# Nanobody variants against a PTS sugar transporter subunit IIA

The target was PTS sugar transporter subunit IIA from Bacillaceae.

Target sequence: MMTALILAGHDQFPEGLKHTGEFISGSEAGVEICPLHSEESTDTYKEKLLSTINQMDEDAPVIVLCDLIGGTPFKAALEIARSTKKQVRIIAGINLPGLLTGIMLKDSLSVDELVKEIIKETQDSVKAF

Starting nanobody, numbered sequentially like the target: QVQLVETGGGLVQPGGSLRLSCAASGFIFKKYIMGWARQVPGKGLEWVSYILNPGFMLYQDSVKGRFTISRDNAKSTVYLQMNSLKPEDTAVYYCATVEIAKNYKPSEISWGQGTQVTVSS

Here is the predicted structure of the unmutated complex.
């Protein structure tokens, strides 16, 4: 079983998080990026995200990992998820531990189990000292 | 050729401890995600724990706090320390290494032969 991962976020966030994940894991990351650049319209961005989703294996569920709930990448992902026959899930507020969890477990869990694990690790990683 | 050889299984009473070892060869060990999965009787194969390079480890909820995964890159060996063992931990434990493929293709998982862990009175 395989779930595809897409980082959808503002500016350098998707690229930075992907590259950091590769640095830590020591391997090519199992995540694609779909950054929103400042001059892109909402419609242009949505078309880009849809194209990225359609590049994934036809039968693979997709998790779109967004930086900010309510941001343009999140809203575009939500609209696509409602209109596509692919299984698309959306997580907003992703961080590096959440991304790493997704990469490590995407071939071991169903998409619904994977979403739960990513959320858990994302939340559990936030500590004050 | 990737080879993974598990040792350390056996019979143990509830509450006891075992340490599994997995000797790896045929790849650059320090660059790979290493882990453990288990085949519980009457259930499918389920993941147990994965380790990246030192500092990031994941555990299935049912073993969190009781099991500890570790790796020794110099010896190309991954370990699973299993404490407070319960009858439901009875399974064949498999060492795994994961080569992460691109998103549009499945990752390649290589497995060892397995080692039996039996927890019973």
């Amino acid at each position: 079983m395989m779930t595809a991962l897409i980082l959808a976020g503002h500016d350098q966030f998707p690229e930075g998080l992907k590259h950091t994940g590769e640095f830590i894991s020591g391997s090519e990351a199992g995540v694609e990026i779909c950054p929103l650049h400042s001059e892109e319209s909402t419609d242009t961005y949505k078309e880009k995200l849809l194209s990225t989703i359609n590049q994934m294996d036809e039968d693979a569920p997709v998790i779109v990992l967004c930086d900010l709930i309510g941001g343009t990448p999140f809203k575009a992902a939500l609209e696509i998820a409602r209109s596509t026959k692919k299984q698309v899930r959306i997580i907003a507020g992703i961080n590096l531990p959440g991304l790493l969890t997704g990469i490590m477990l995407k071939d071991s869990l169903s998409v619904d189990e994977l979403v739960k694990e990513i959320i858990k690790e994302t939340q559990d990683s936030v500590k004050a000292f | 050729q990737v080879q993974l050889v598990e040792t350390g299984g056996g019979l143990v009473q509830p509450g006891g401890s075992l340490r599994l070892s997995c000797a790896a060869s045929g790849f650059i060990f320090k660059k790979y995600i290493m882990g453990w999965a288990r085949q519980v009787p009457g259930k499918g194969l389920e993941w147990v724990s994965y380790i990246l390079n030192p500092g990031f480890m994941l555990y299935q909820d049912s073993v969190k706090g009781r099991f500890t995964i570790s790796r020794d890159n110099a010896k190309s060996t991954v370990y699973l320390q299993m404490n407070s063992l319960k009858p439901e931990d009875t399974a064949v434990y498999y060492c795994a290494t994961v080569e992460i493929a691109k998103n549009y293709k499945p990752s390649e998982i290589s497995w060892g032969q397995g080692t039996q862990v039996t927890v019973s009175s």

All structures and binding effects described here were computed, and none was measured.

## A101G/Y104G

For binding to the target, A101G/Y104G in CDR3 was predicted to be beneficial, and the variant became the template. Tyr104 had rested against target Met56, whereas Gly104 only grazed that area. Position 101 stayed at the edge of target Gly30 and Lys106, and the binder's Asn103 lost packing and a hydrogen bond. These losses do not explain the gain, though two glycines may have let the loop settle more comfortably.

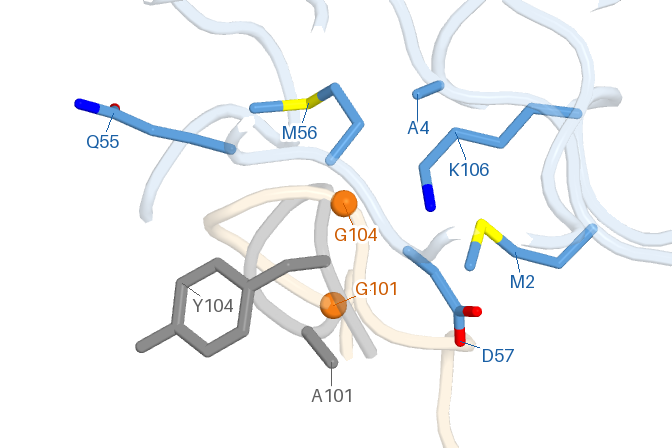
A101G/Y104G near target Met2, Met56 and Lys106, with old side chains in gray, new ones in orange and target residues in blue. Only one of the repeated predictions is pictured each time, with dashes for its possible hydrogen bonds; the text follows the consensus of the predictions, so the two can differ.

## F56G/G104W/S107R

The F56G/G104W/S107R variant was predicted to bind far less tightly than the template and was dropped. No reliable pose emerged. In the template, CDR2 Phe56 covered target Pro97, Leu100 and Met104, while CDR3 Ser107 hydrogen-bonded to target Asp107. Stripping away the aromatic ring or crowding CDR3 with two large side chains could each have been responsible.

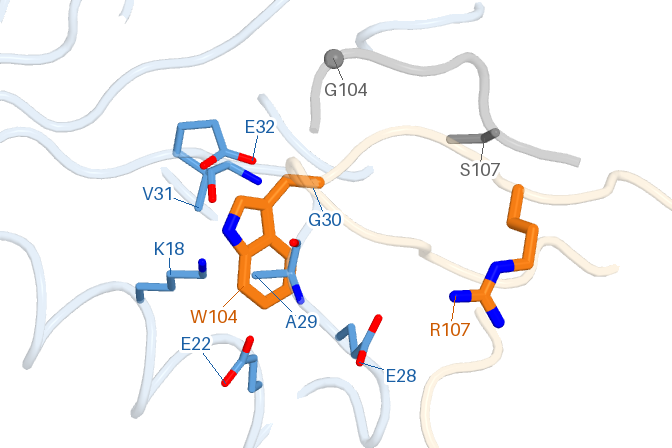
G104W and S107R, overlaid on the template's pose, with target Lys18, Glu22 and Glu28 through Glu32.

## I100V

The computed effect of I100V was favorable, and it was carried forward. This CDR3 residue packed against target Ile103 both before and after, and framework Trp47 gained contact with target Ser108. Valine apparently kept the useful hydrophobic contact, and having one less carbon may have eased the fit.

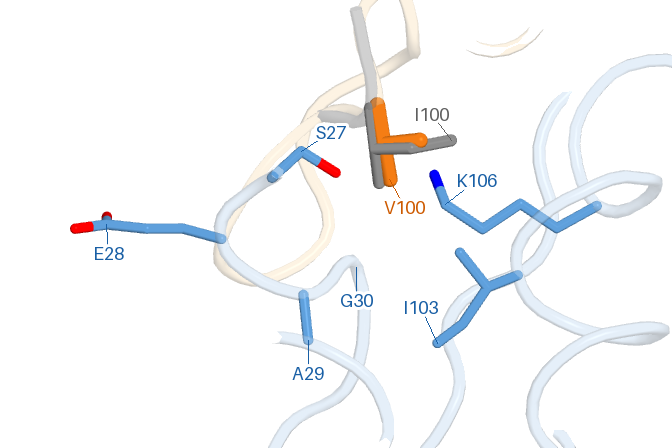
I100V beside target Ile103, Lys106 and Ser27 through Gly30.

## K31Y

K31Y was predicted to harm binding and was not kept. In CDR1, Lys31 had brushed target Ser25 and Gly26, and tyrosine brushed only Ser25. The ring found no surface to pack against, but so small a difference in contacts leaves the penalty largely unexplained.

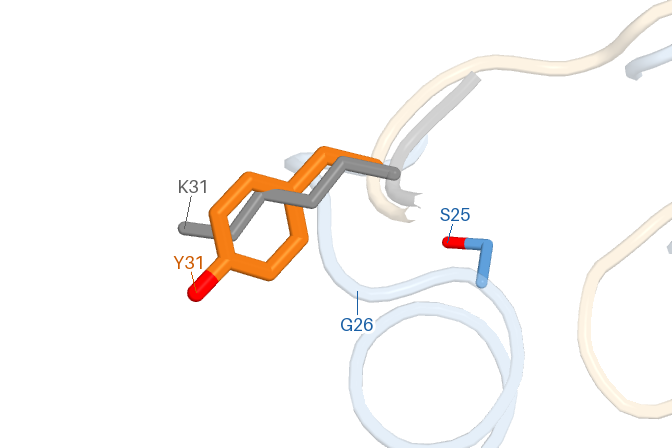
K31Y near target Ser25 and Gly26.

## G101A/S107R

With G101A/S107R in CDR3, the modelled binding was much weaker, so the template stood. Ala101 made the same glancing contacts as glycine. Arg107 traded serine's hydrogen bonds to target Asp107 for a salt bridge with it and a bond to the target's Ile103 backbone. Meanwhile, binder Leu52 lost target Leu100, and binder Lys105 lost its backbone bond to target Lys106. The long arginine may have shifted the binder, although the alanine cannot be cleared.

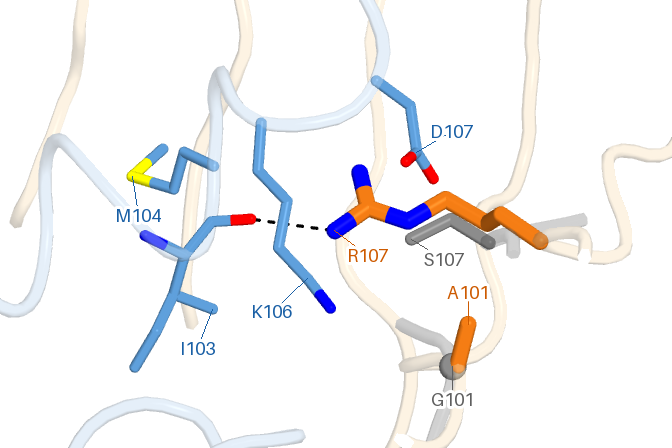
G101A/S107R with target Ile103, Met104, Lys106 and Asp107.

## Y50L/L52A/V100A

The predicted effect of Y50L/L52A/V100A was unfavorable, and it was set aside. In CDR2, Leu50 still lay against target Met104 and Leu105 but lacked the hydroxyl that had bonded to target Ser108, and Ala52 no longer reached target Leu100. In CDR3, Ala100 gave up target Ile103. New backbone hydrogen bonds from CDR3 apparently could not make up for trimming three side chains at once.

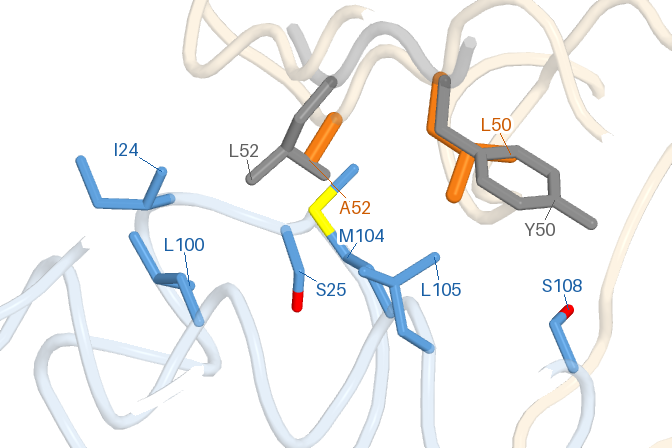
Y50L and L52A facing target Ile24, Ser25, Leu100, Met104, Leu105 and Ser108.

## K31Q/K102I/S107Y

K31Q/K102I/S107Y was predicted to be severely harmful and was discarded. The complex could not be placed with confidence. CDR1 Lys31 had been peripheral, but in CDR3, Lys102 had formed a salt bridge with target Glu28, which isoleucine cannot do. Tyrosine also put a bulky ring where Ser107 had bonded to target Asp107. The individual contributions could not be separated.

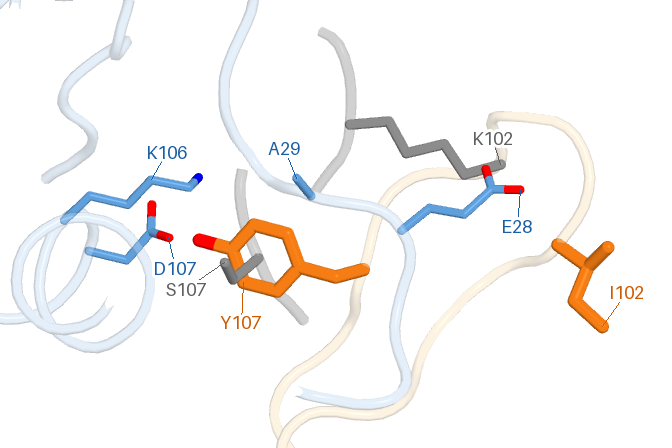
K102I and S107Y, superimposed on the template's pose, near target Glu28, Ala29, Lys106 and Asp107.

## L52A/N103P

The L52A/N103P variant was expected to bind more tightly and became the template. In CDR3, Asn103 had only skimmed target Glu32, whereas proline lay against Gly30, Val31 and Glu32. Binder Val100 also gained target Glu28 and Ala29. In CDR2, Ala52 exchanged leucine's packing on target Ser25, Leu100 and Met104 for light contact with Ile24 and Met104. The binder lost Tyr50's hydrogen bond and Lys102's salt bridge too, so closer seating of CDR3 may have outweighed several losses.

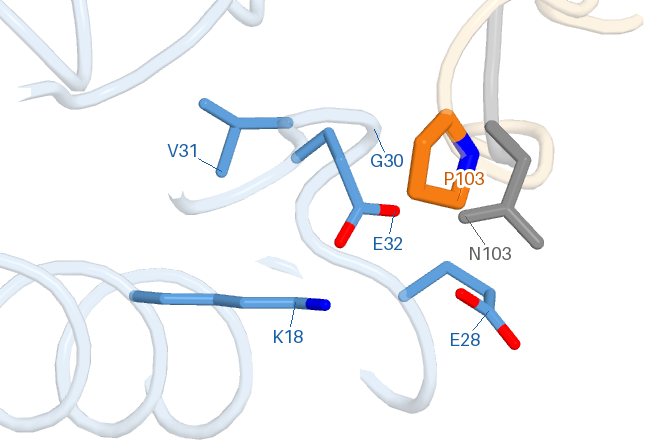
N103P with target Glu28, Gly30, Val31 and Glu32.

## I33V/Y59L/G104R

The computed effect of I33V/Y59L/G104R was strongly unfavorable, and the template was retained. In CDR1, Val33 kept target Met104 but lost Ser25, while CDR2 position 59 remained marginal. In CDR3, Arg104 replaced glycine's faint contacts with a salt bridge to target Glu32 and a hydrogen bond to target Gln55. However, binder Val100 lost target Glu28 and binder Lys105 lost its backbone bond, suggesting that the new polar contacts came at a cost to the loop's fit.

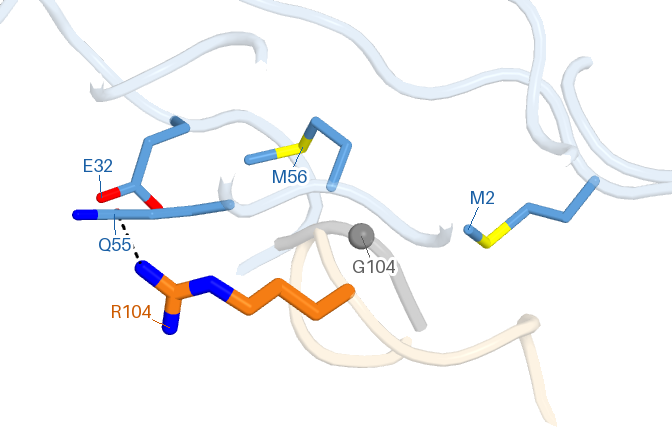
G104R among target Met2, Glu32, Gln55 and Met56.

## Y32H/N53A/P54M

Y32H/N53A/P54M was predicted to benefit binding and was adopted. Neither CDR1 Tyr32 nor CDR2 Asn53 had touched the target consistently. His32 now grazed target Ser25, and the Ala53 backbone hydrogen-bonded to the backbones of target Ile24 and Ser25. Met54 extended proline's packing on target Ile24 to Phe23 and added another backbone bond to Ile24. Replacing proline frees an amide hydrogen, which plausibly helped CDR2 engage the end of this helix, though none of the three changes was tested alone.

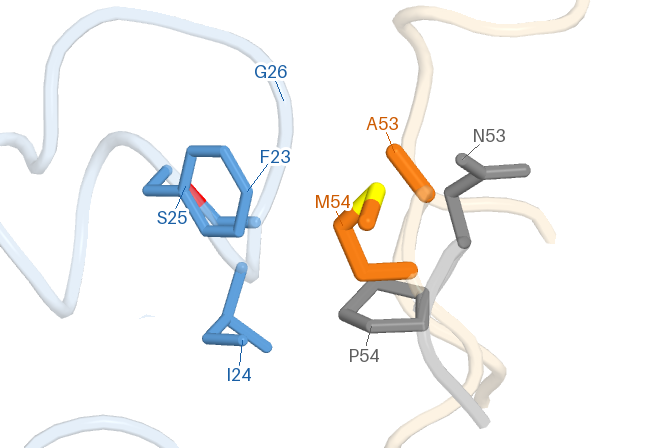
N53A and P54M beside target Phe23, Ile24, Ser25 and Gly26.

## K31S

Taken alone, K31S was predicted to bind about as tightly as the template and was not carried forward. Serine, like lysine, just brushed target Ser25, Gly26 and Ser27. This CDR1 position evidently did not need a positive charge, even though it had been less tolerant of tyrosine.

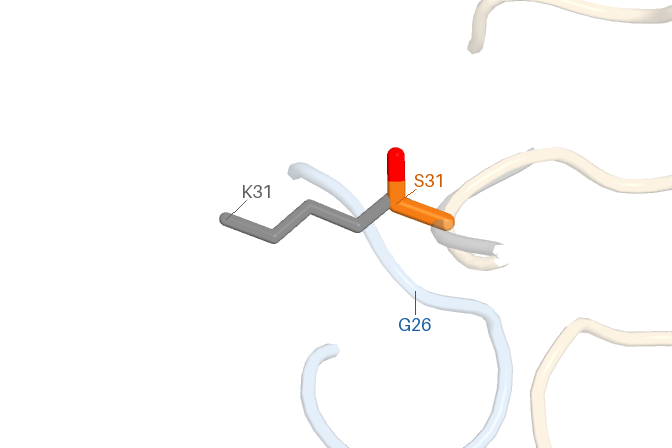
K31S near target Gly26.

## P103N

The modelled effect of P103N was neutral, so proline stayed. Restoring asparagine in CDR3 swapped packing on target Val31 and Glu32 for packing on Met56 and a backbone bond with Asp57. The loop seemed to have two comparable arrangements, which cautions against crediting proline alone for the earlier gain.

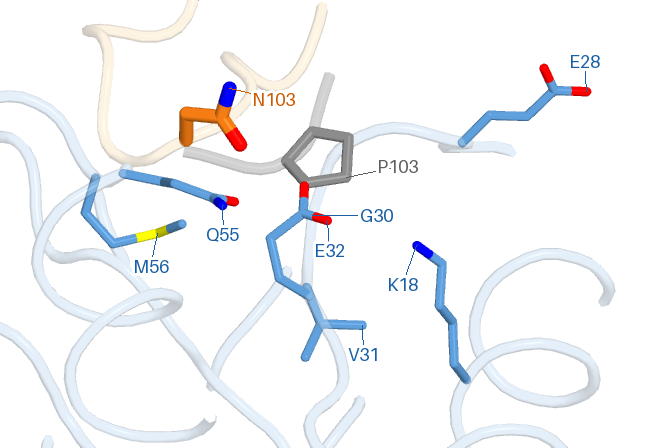
P103N with target Gly30, Val31, Glu32 and Met56.

## I51P/L58F

I51P/L58F in CDR2 was predicted to be very damaging and was rejected. It gave no dependable pose. Ile51 had scarcely touched target Met104, but proline could distort the binder strand it belongs to. Leu58 had nestled among target Thr101, Met104, Leu105 and Glu121, where a rigid aromatic ring might not fit. Either explanation remains possible.

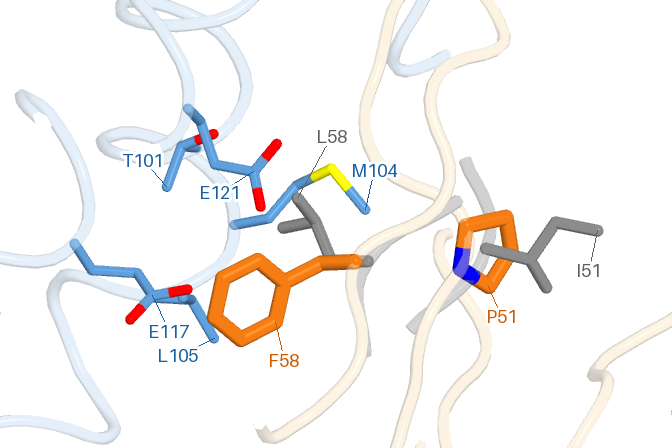
I51P/L58F, laid over the template's pose, with target Thr101, Met104, Leu105 and Glu121.

## A52L/P106T

The A52L/P106T variant was expected to bind much like the template, which stayed in place. In CDR2, Leu52 added target Ser25 and Leu100 to alanine's contacts with Ile24 and Met104. In CDR3, Thr106 lay against target Asp107, whereas proline had met Met2. Binder Phe56 lost target Met104 and Tyr50 lost a hydrogen bond, so gains and losses may simply have cancelled.

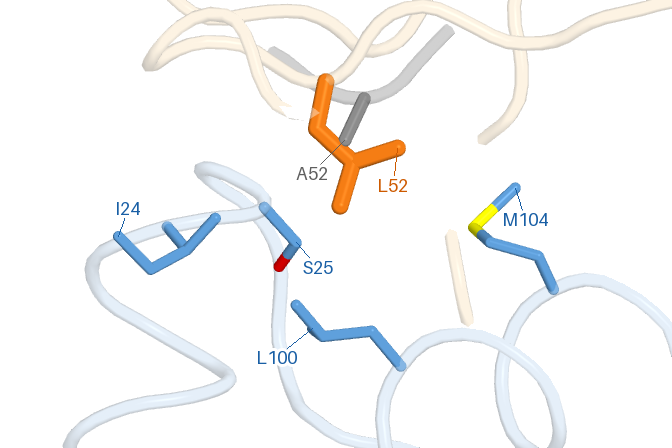
A52L against target Ile24, Ser25, Leu100 and Met104.

## I28T/V98I/E99K

The predicted effect of I28T/V98I/E99K was favorable, and it was kept. CDR1 position 28 and CDR3 position 99 made no stable target contact before or after. CDR3 Ile98 just reached target Met104, which valine had not. These contacts hardly explain the gain, and an effect on loop shape or overall charge is only a guess.

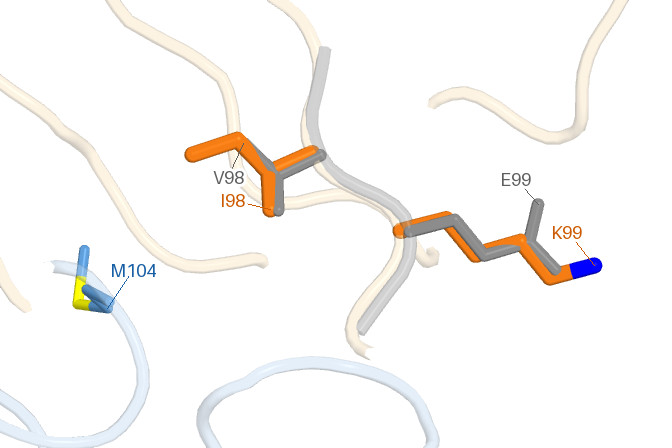
V98I and E99K near target Met104.

## The final design

That last variant was the best overall, with a confidently modelled interface and far better predicted binding than the starting nanobody. It carried I28T/Y32H/L52A/N53A/P54M/V98I/E99K/I100V/A101G/N103P/Y104G.

Final sequence: QVQLVETGGGLVQPGGSLRLSCAASGFTFKKHIMGWARQVPGKGLEWVSYIAAMGFMLYQDSVKGRFTISRDNAKSTVYLQMNSLKPEDTAVYYCATIKVGKPGKPSEISWGQGTQVTVSS

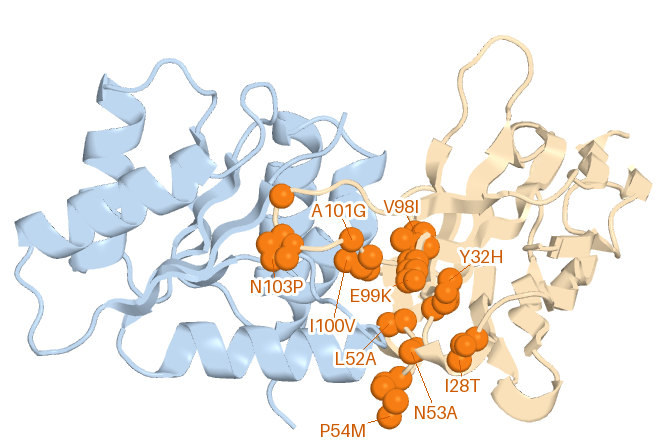
The whole final complex, with the target in pale blue, the binder in pale orange and side chains that differ from the start as orange spheres.

## What this target wants from a binder

The predictions favored hydrophobic cover over the target helix bearing Leu100, Met104 and Leu105, supplied by binder Ile33, Trp47, Tyr50, Phe56 and Leu58. Either alanine or leucine could serve at binder position 52. At target Phe23 and Ile24, they favored a CDR2 backbone free to hydrogen-bond, as with Ala53 and Met54. At the rim, framework Asp61 and Lys64 paired with target Lys120 and Glu121, respectively.

In CDR3, the models preferred compact residues: valine at 100 against target Ile103, glycines at 101 and 104, proline or asparagine at 103, and serine at 107 bonding to target Asp107.

The predictions argued against tyrosine at binder position 31 and against shrinking 50, 52 and 100 together. Every variant that introduced a large residue at 104 or 107, removed Phe56, or altered Ile51 and Leu58 fared much worse, although always with several changes at once. Even a new salt bridge did not rescue predicted binding when the surrounding fit was disturbed.